Engineer: The target is a hemerythrin domain-containing protein from Streptosporangiaceae, possibly just one domain of it.

Target sequence: MAKVVQEGDVIDVIVEQHKRIRQLFSEVTHGRGKARAKAFAELAHLLTVHEEAEEKVVHPVTRGVARGVAEARVHEEDEAKKLLGRLVEMGPDAEGFEEMFSLLKHDVDTHATNEQREEFPKLREHCDEDRLRAMAEEFRGVQALKGGQRSR

Starting 94-residue minibinder: SDDDDDEEKEAAKERAFALLERLVKRLKKARKIIRKRGHEEAEEILEKAFELFIELMRFLVIHADDADEEGIRRFYQNVQLLQRYIEEIERLLQ

The predicted pose of the binder on its target:
Amino acid sequence: MAKVVQEGDVIDVIVEQHKRIRQLFSEVTHGRGKARAKAFAELAHLLTVHEEAEEKVVHPVTRGVARGVAEARVHEEDEAKKLLGRLVEMGPDAEGFEEMFSLLKHDVDTHATNEQREEFPKLREHCDEDRLRAMAEEFRGVQALKGGQRSR
Amino acid sequence: SDDDDDEEKEAAKERAFALLERLVKRLKKARKIIRKRGHEEAEEILEKAFELFIELMRFLVIHADDADEEGIRRFYQNVQLLQRYIEEIERLLQ
Repeated sequence: MAKVVQEGDVIDVIVEQHKRIRQLFSEVTHGRGKARAKAFAELAHLLTVHEEAEEKVVHPVTRGVARGVAEARVHEEDEAKKLLGRLVEMGPDAEGFEEMFSLLKHDVDTHATNEQREEFPKLREHCDEDRLRAMAEEFRGVQALKGGQRSR
Repeated sequence: SDDDDDEEKEAAKERAFALLERLVKRLKKARKIIRKRGHEEAEEILEKAFELFIELMRFLVIHADDADEEGIRRFYQNVQLLQRYIEEIERLLQ
């Protein structure tokens, strides 16, 4: 039974979180009022802990085998953090929020594609499955520590 | 890394954000009118104006801290262009 709880590798974890992030983008885009504000708060949190875990656990491994690939991903994340920070300051009811949110969505979608196309193949070439599973535990651990801190 | 220069840069960025916010309000008002009544020429300019607004906001958020004087000059030239787009849309919808 303990073996059954040990799930997929770090790439599986990240891809599942990409799916949740896309769902939250849709909920914010199509939501209104309190539901929209709640979805945006959830998205902001998930993006923050998702990118922090990638930067601490995943991209350093990629840097060891494909420095340019890793640096490009970190650069994309830095820009996304700046856009997200501005959106948080604006709030979902501010003028220009929808336009800036659409920009963030595009950039995050592009970033996820770049990870899947360019980074994840490098990880699979360099890391065996046991290492990728260990990285999944590390990834979730970083998110749990960061998730305990309030972002205000 | 002068503290006075950083404060002045942040104040300028905040003024620019406030200006762009006022401009997008006008764009959104025009968009509602165009959606209700139709106006092909105004709609074409509106699309360009929203794209330019997004580029200007991206500049302020991502690039402004590292911009040289020429980059800042181009930014304000493009703000003026956005203002001209908005004025033309509003003229067409009167």

How does the binder sit?

Analyst: Two binder helices make the contacts. On the first, F17 lies against target R86, while E21, V24 and K25 meet target E95. Binder K28 forms salt bridges with target E95, E98 and E99, and R31 with target E99. On the second, F50, F53, I54, M57, R58, V61 and I62 cover a largely helical surface of mixed charged and hydrophobic residues. All structures and outcomes here are computed, with effects judged by a prediction model's interface score rather than measured.

Engineer: What about F to L at position 17, where the ring rests on target R86?

Analyst: Computed binding drops sharply, and the model finds no reliable pose. Leucine may replace the ring's broad contact with arginine poorly in this setting.

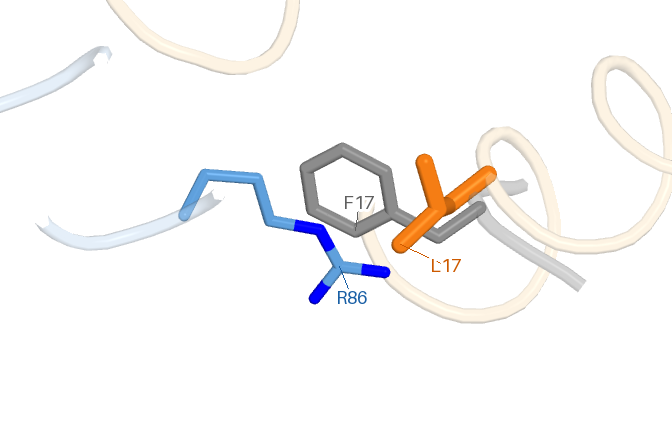
F to L at position 17 near target R86, with the old side chain gray, the new one orange and target residues blue. Dashes in these pictures mark polar contacts in a single prediction; the discussion ignores those that don't recur across predictions.

Engineer: And I to F at position 62, which touches target E79 and L83?

Analyst: That is far inferior by the score, again without a dependable pose. The ring may be too bulky here.

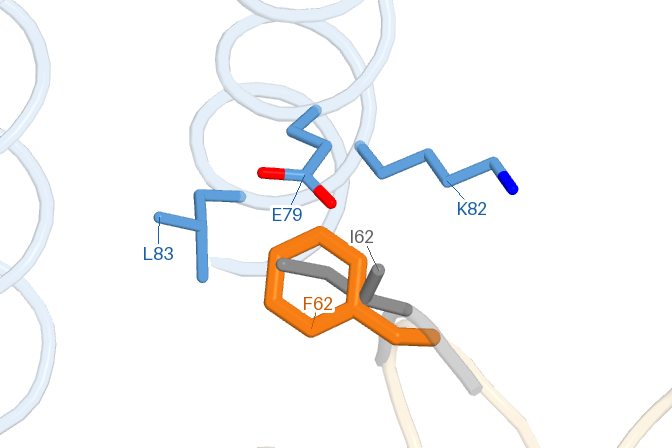
I to F at position 62, beside target E79, K82 and L83.

Engineer: Suppose F to L at position 17, against target R86, comes with I to V at position 62, against target E79 and L83.

Analyst: The pair is predicted to diminish binding. L17 only grazes target R86. V62 keeps both contacts and hydrogen bonds to target K82 through backbone, which may explain the milder loss than with L17 alone.

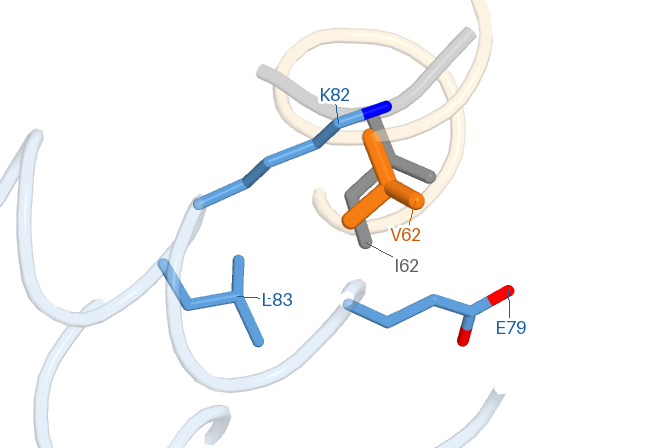
I to V at position 62, with target E79, K82 and L83.

Engineer: What about E to R at position 21 with F to H at position 50? The originals contact target E95 and E99, respectively.

Analyst: Computed binding goes down. R21 brings positive charge near target R86, while H50 still meets target E99. Binder E14 gains a salt bridge to target R86, but R58 loses its bridge to target E79, and F53 leaves target G96. Either substitution could be responsible.

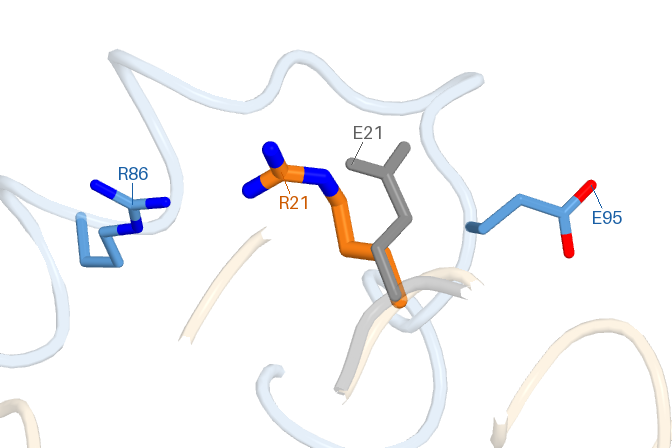
E to R at position 21, near target R86 and E95.

Engineer: Take I to K at position 54, which lies against target E99 and L103.

Analyst: It is predicted to stabilize the complex, making this the best design so far. K54 rests on target E99, which binder V24 now also reaches, though R58 loses its bridge to target E79. Lysine probably suits the acidic surroundings, even without forming a salt bridge.

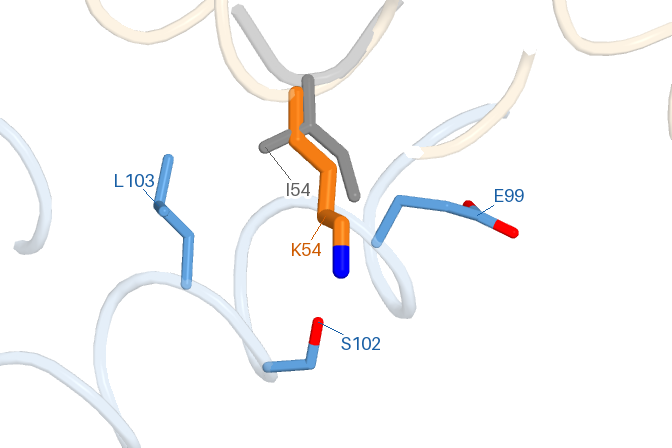
I to K at position 54, alongside target E99, S102 and L103.

Engineer: With K54 kept, how about E to P at position 21 and R to Q at position 58? Here E21 bridges to target R86, while R58 bridges to target D107 and touches L103.

Analyst: The variant is inferior by the score. P21 meets target E95, and Q58 only skims its old partners. Losing both salt bridges could matter, as could proline straining the helix.

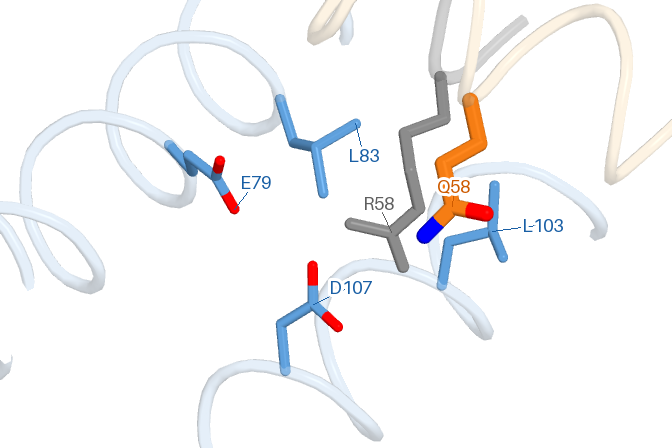
R to Q at position 58, among target E79, L83, L103 and D107.

Engineer: And R to L at position 58 alone, from those same contacts with target L103 and D107?

Analyst: It is predicted to destabilize the complex greatly, and no trustworthy pose emerges. Leucine cannot pair with aspartate, which suggests the charge matters.

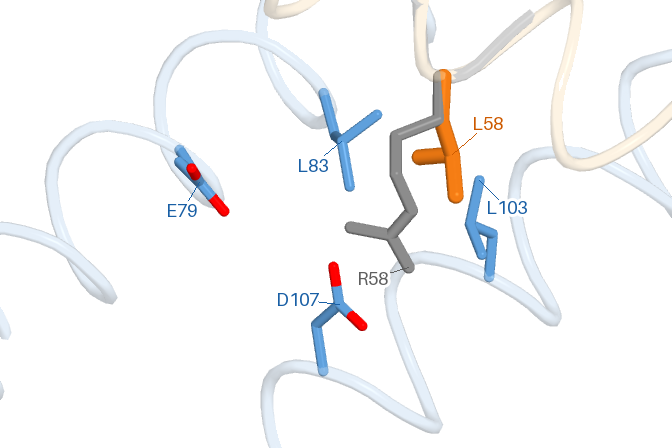
R to L at position 58, overlaid on the earlier pose with target E79, L83, L103 and D107.

Engineer: What does E to A at position 7 do? That glutamate has no consistent target contact.

Analyst: Computed binding is essentially unchanged, so E7 stays. Alanine makes no lasting contact either, as fits a position outside the interface.

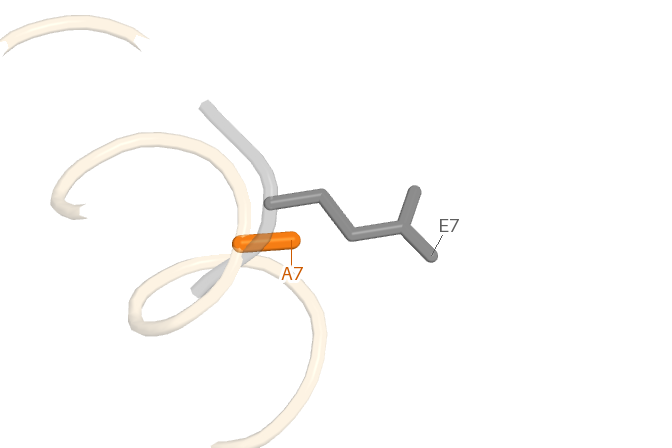
E to A at position 7, with no target residue close enough to draw.

Engineer: And V to I at position 24, which touches target E95 and E99?

Analyst: The score stays about level, and V24 remains. I24 retains only target E99, and binder E21 loses its bridge to target R86. The extra carbon seems to offer nothing.

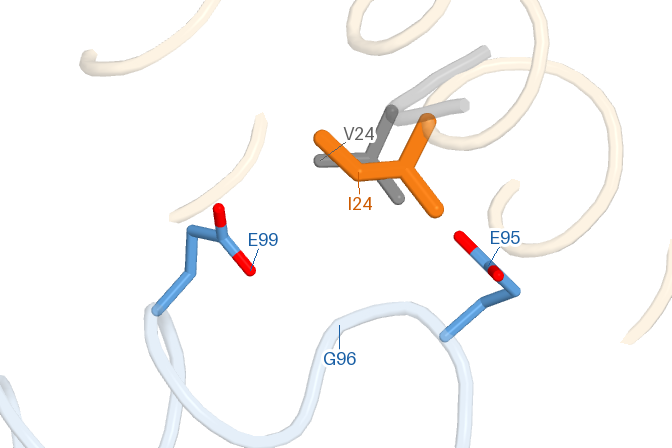
V to I at position 24, near target E95, G96 and E99.

Engineer: How about F to V at position 53, currently against target E99?

Analyst: This is predicted to boost binding and becomes the best design so far. V53 keeps that contact, and binder M57 gains target G96 and E99, perhaps because the smaller neighbor lets it settle closer. Binder E21 loses its bridge to target R86, and V24 leaves target E99.

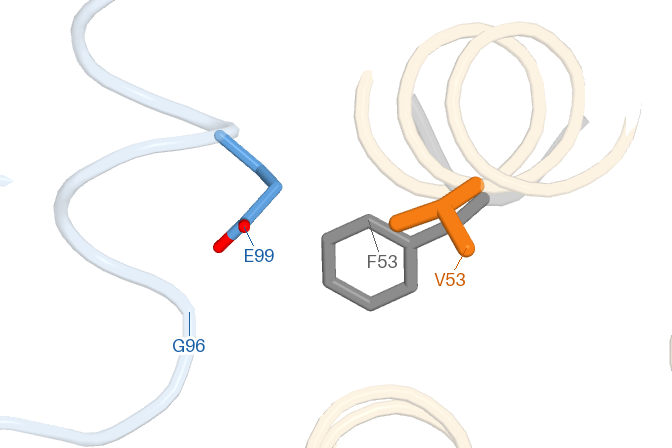
F to V at position 53, beside target G96 and E99.

Engineer: With K54 and V53 in place, what about R to L at position 58? Arginine still touches target L103 and bridges to D107.

Analyst: Computed binding again plunges, with no credible pose. The repeat strengthens the inference that this bridge helps anchor the binder.

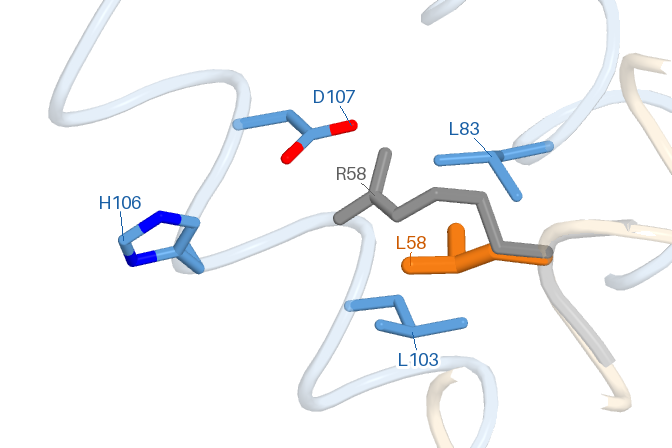
R to L at position 58, overlaid on the earlier pose with target L83, L103, H106 and D107.

Engineer: Consider F to V at position 17 with R to W at position 31. F17 lies on target R86, and R31 now just brushes target E98.

Analyst: The pair is far inferior by the score. V17 hardly reaches target R86, and W31 finds no regular partner. Binder E14 loses its bridge to target R86, and E21 leaves target E95. Valine may be too short, but its effect isn't isolated.

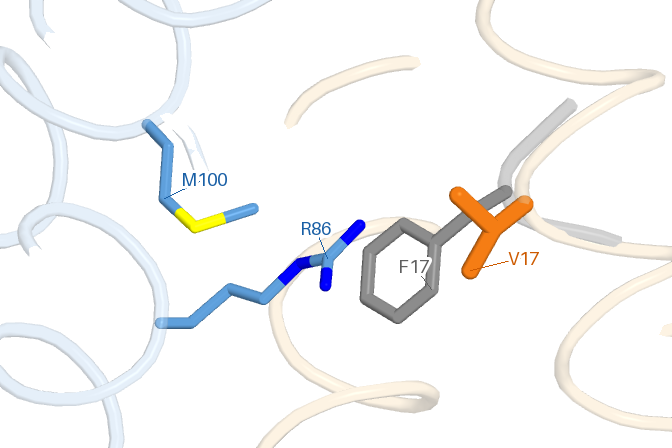
F to V at position 17, with target R86 and M100.

Engineer: What about E to K at position 21, which rests on target E95?

Analyst: Predicted binding holds roughly steady, so it isn't adopted. K21 keeps that contact despite approaching positive target R86, so like charge here seems tolerable.

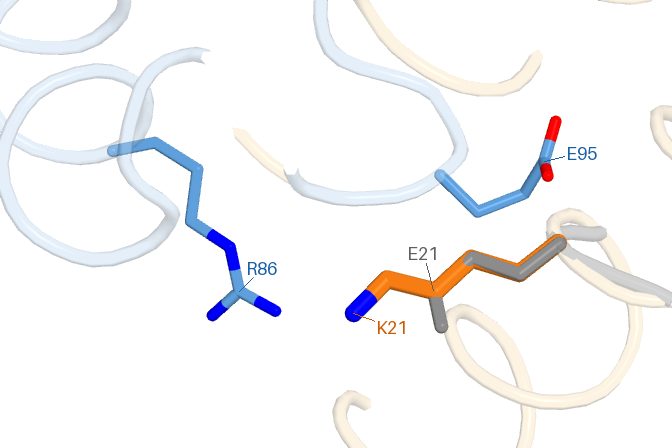
E to K at position 21, near target R86 and E95.

Engineer: And F to W at position 50 with V to F at position 61? F50 touches target E99, and V61 sits among target K82, L83, R86 and M100.

Analyst: Together they are predicted to destabilize the complex severely, leaving its arrangement uncertain. Crowding is plausible, especially around position 61, but either larger ring could be responsible.

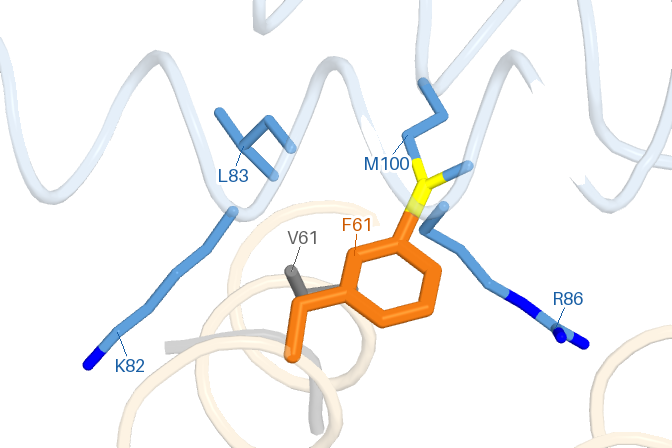
V to F at position 61, among target K82, L83, R86 and M100.

Engineer: Take K to E at position 54, where lysine now contacts target E99 and L103.

Analyst: Computed binding goes down steeply. E54 loses target E99 and scarcely touches target S102 and L103. Repulsion between the glutamates is likely, consistent with lysine's earlier gain.

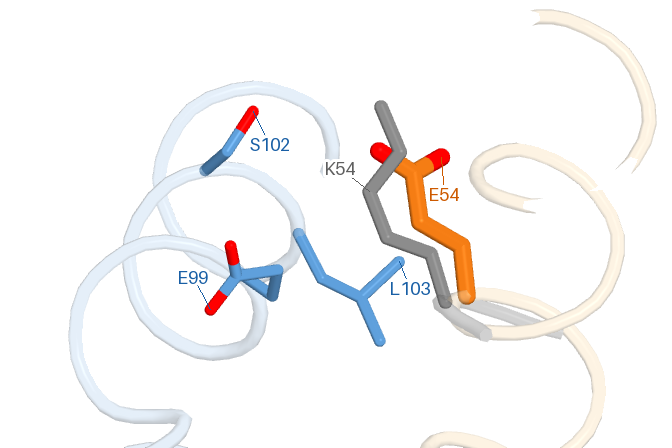
K to E at position 54, alongside target E99, S102 and L103.

Engineer: What about K to G at position 54 with M to W at position 57? K54 meets target E99 and L103, and M57 meets target G96, E99 and M100.

Analyst: This is predicted to diminish binding greatly. G54 only grazes target L103, W57 keeps target G96 and M100, and both lose target E99. Binder E21 also leaves target E95, and K28 loses its bridge to target E98. Lost charge, glycine's flexibility and tryptophan's bulk could each contribute.

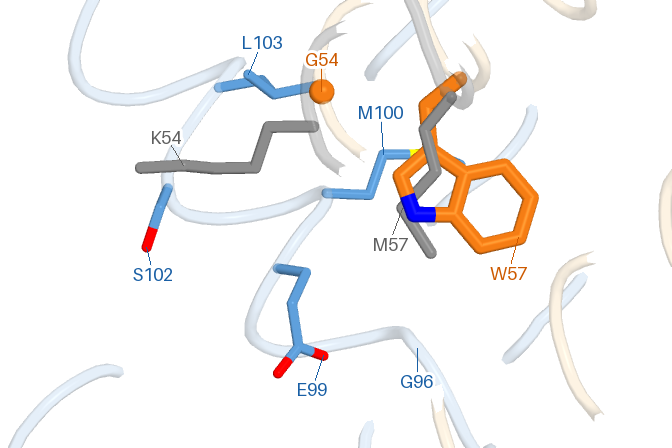
K to G at position 54 and M to W at position 57, with target G96, E99, M100, S102 and L103.

Engineer: And E to L at position 21, again starting against target E95?

Analyst: The score is much the same, so E21 stays. L21 lightly brushes target E95 and G96. Binder F17 gains target M90 while K25 loses target E95, perhaps an even trade.

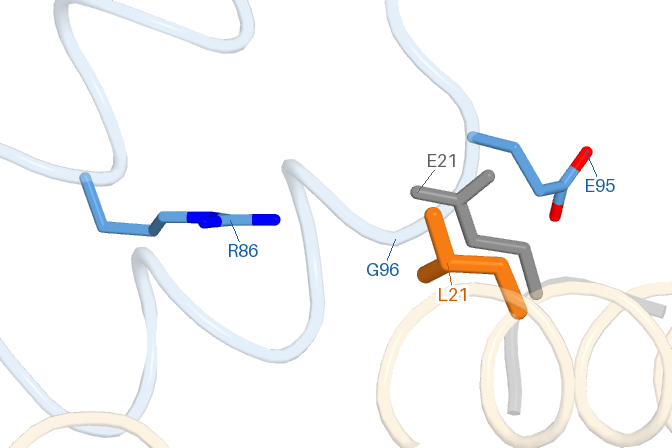
E to L at position 21, near target R86, E95 and G96.

Engineer: Suppose F to L at position 17 comes with E to Q at position 21. The originals rest on target R86 and E95, respectively.

Analyst: That variant is superior by the score and becomes the best design so far. L17 lies against target R86, while Q21 touches target E95 and hydrogen bonds to its backbone. The amide may secure that loop, but neither substitution is isolated in this background. Leucine's earlier losses evidently depend on context.

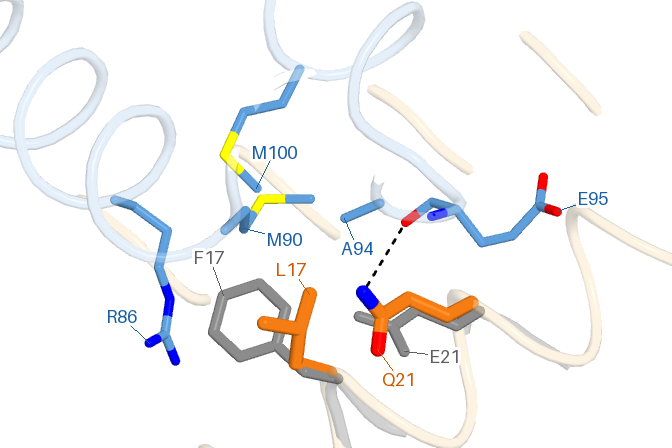
F to L at position 17 and E to Q at position 21, with target R86, M90, A94, E95 and M100.

Engineer: Which design is best overall?

Analyst: The one carrying L17, Q21, V53 and K54. It is far superior to the start by the score, with a confidently predicted interface.

Final sequence: SDDDDDEEKEAAKERALALLQRLVKRLKKARKIIRKRGHEEAEEILEKAFELVKELMRFLVIHADDADEEGIRRFYQNVQLLQRYIEEIERLLQ

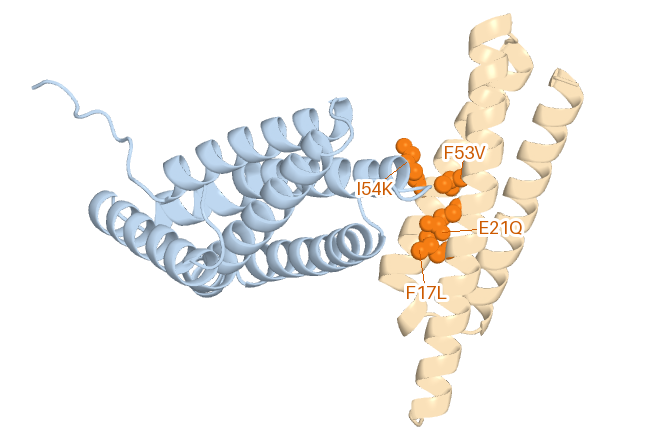
The final complex, with the target pale blue, the binder pale orange and side chains that differ from the start as orange spheres.

Engineer: So what does this target want from a binder?

Analyst: The predictions favor positive side chains facing its acidic residues: binder K54 beside target E99, R58 bridging to target D107, and K28 reaching target E95, E98 and E99. They favor compact valine at position 53, with M57, V61 and I62 covering the surface around target M100 and L83. Binder F50, never changed alone, stays against target E99.

Near target R86, binder E14 supplies a salt bridge, and position 17 suits phenylalanine, or leucine in the final combination. Position 21 tolerates several side chains, with glutamine offering a hydrogen bond to the target backbone.

The predictions argue against negative charge at position 54, leucine in place of R58 and phenylalanine at position 62. Larger rings at positions 50, 57 and 61 are also suspect, though they appear only in paired substitutions.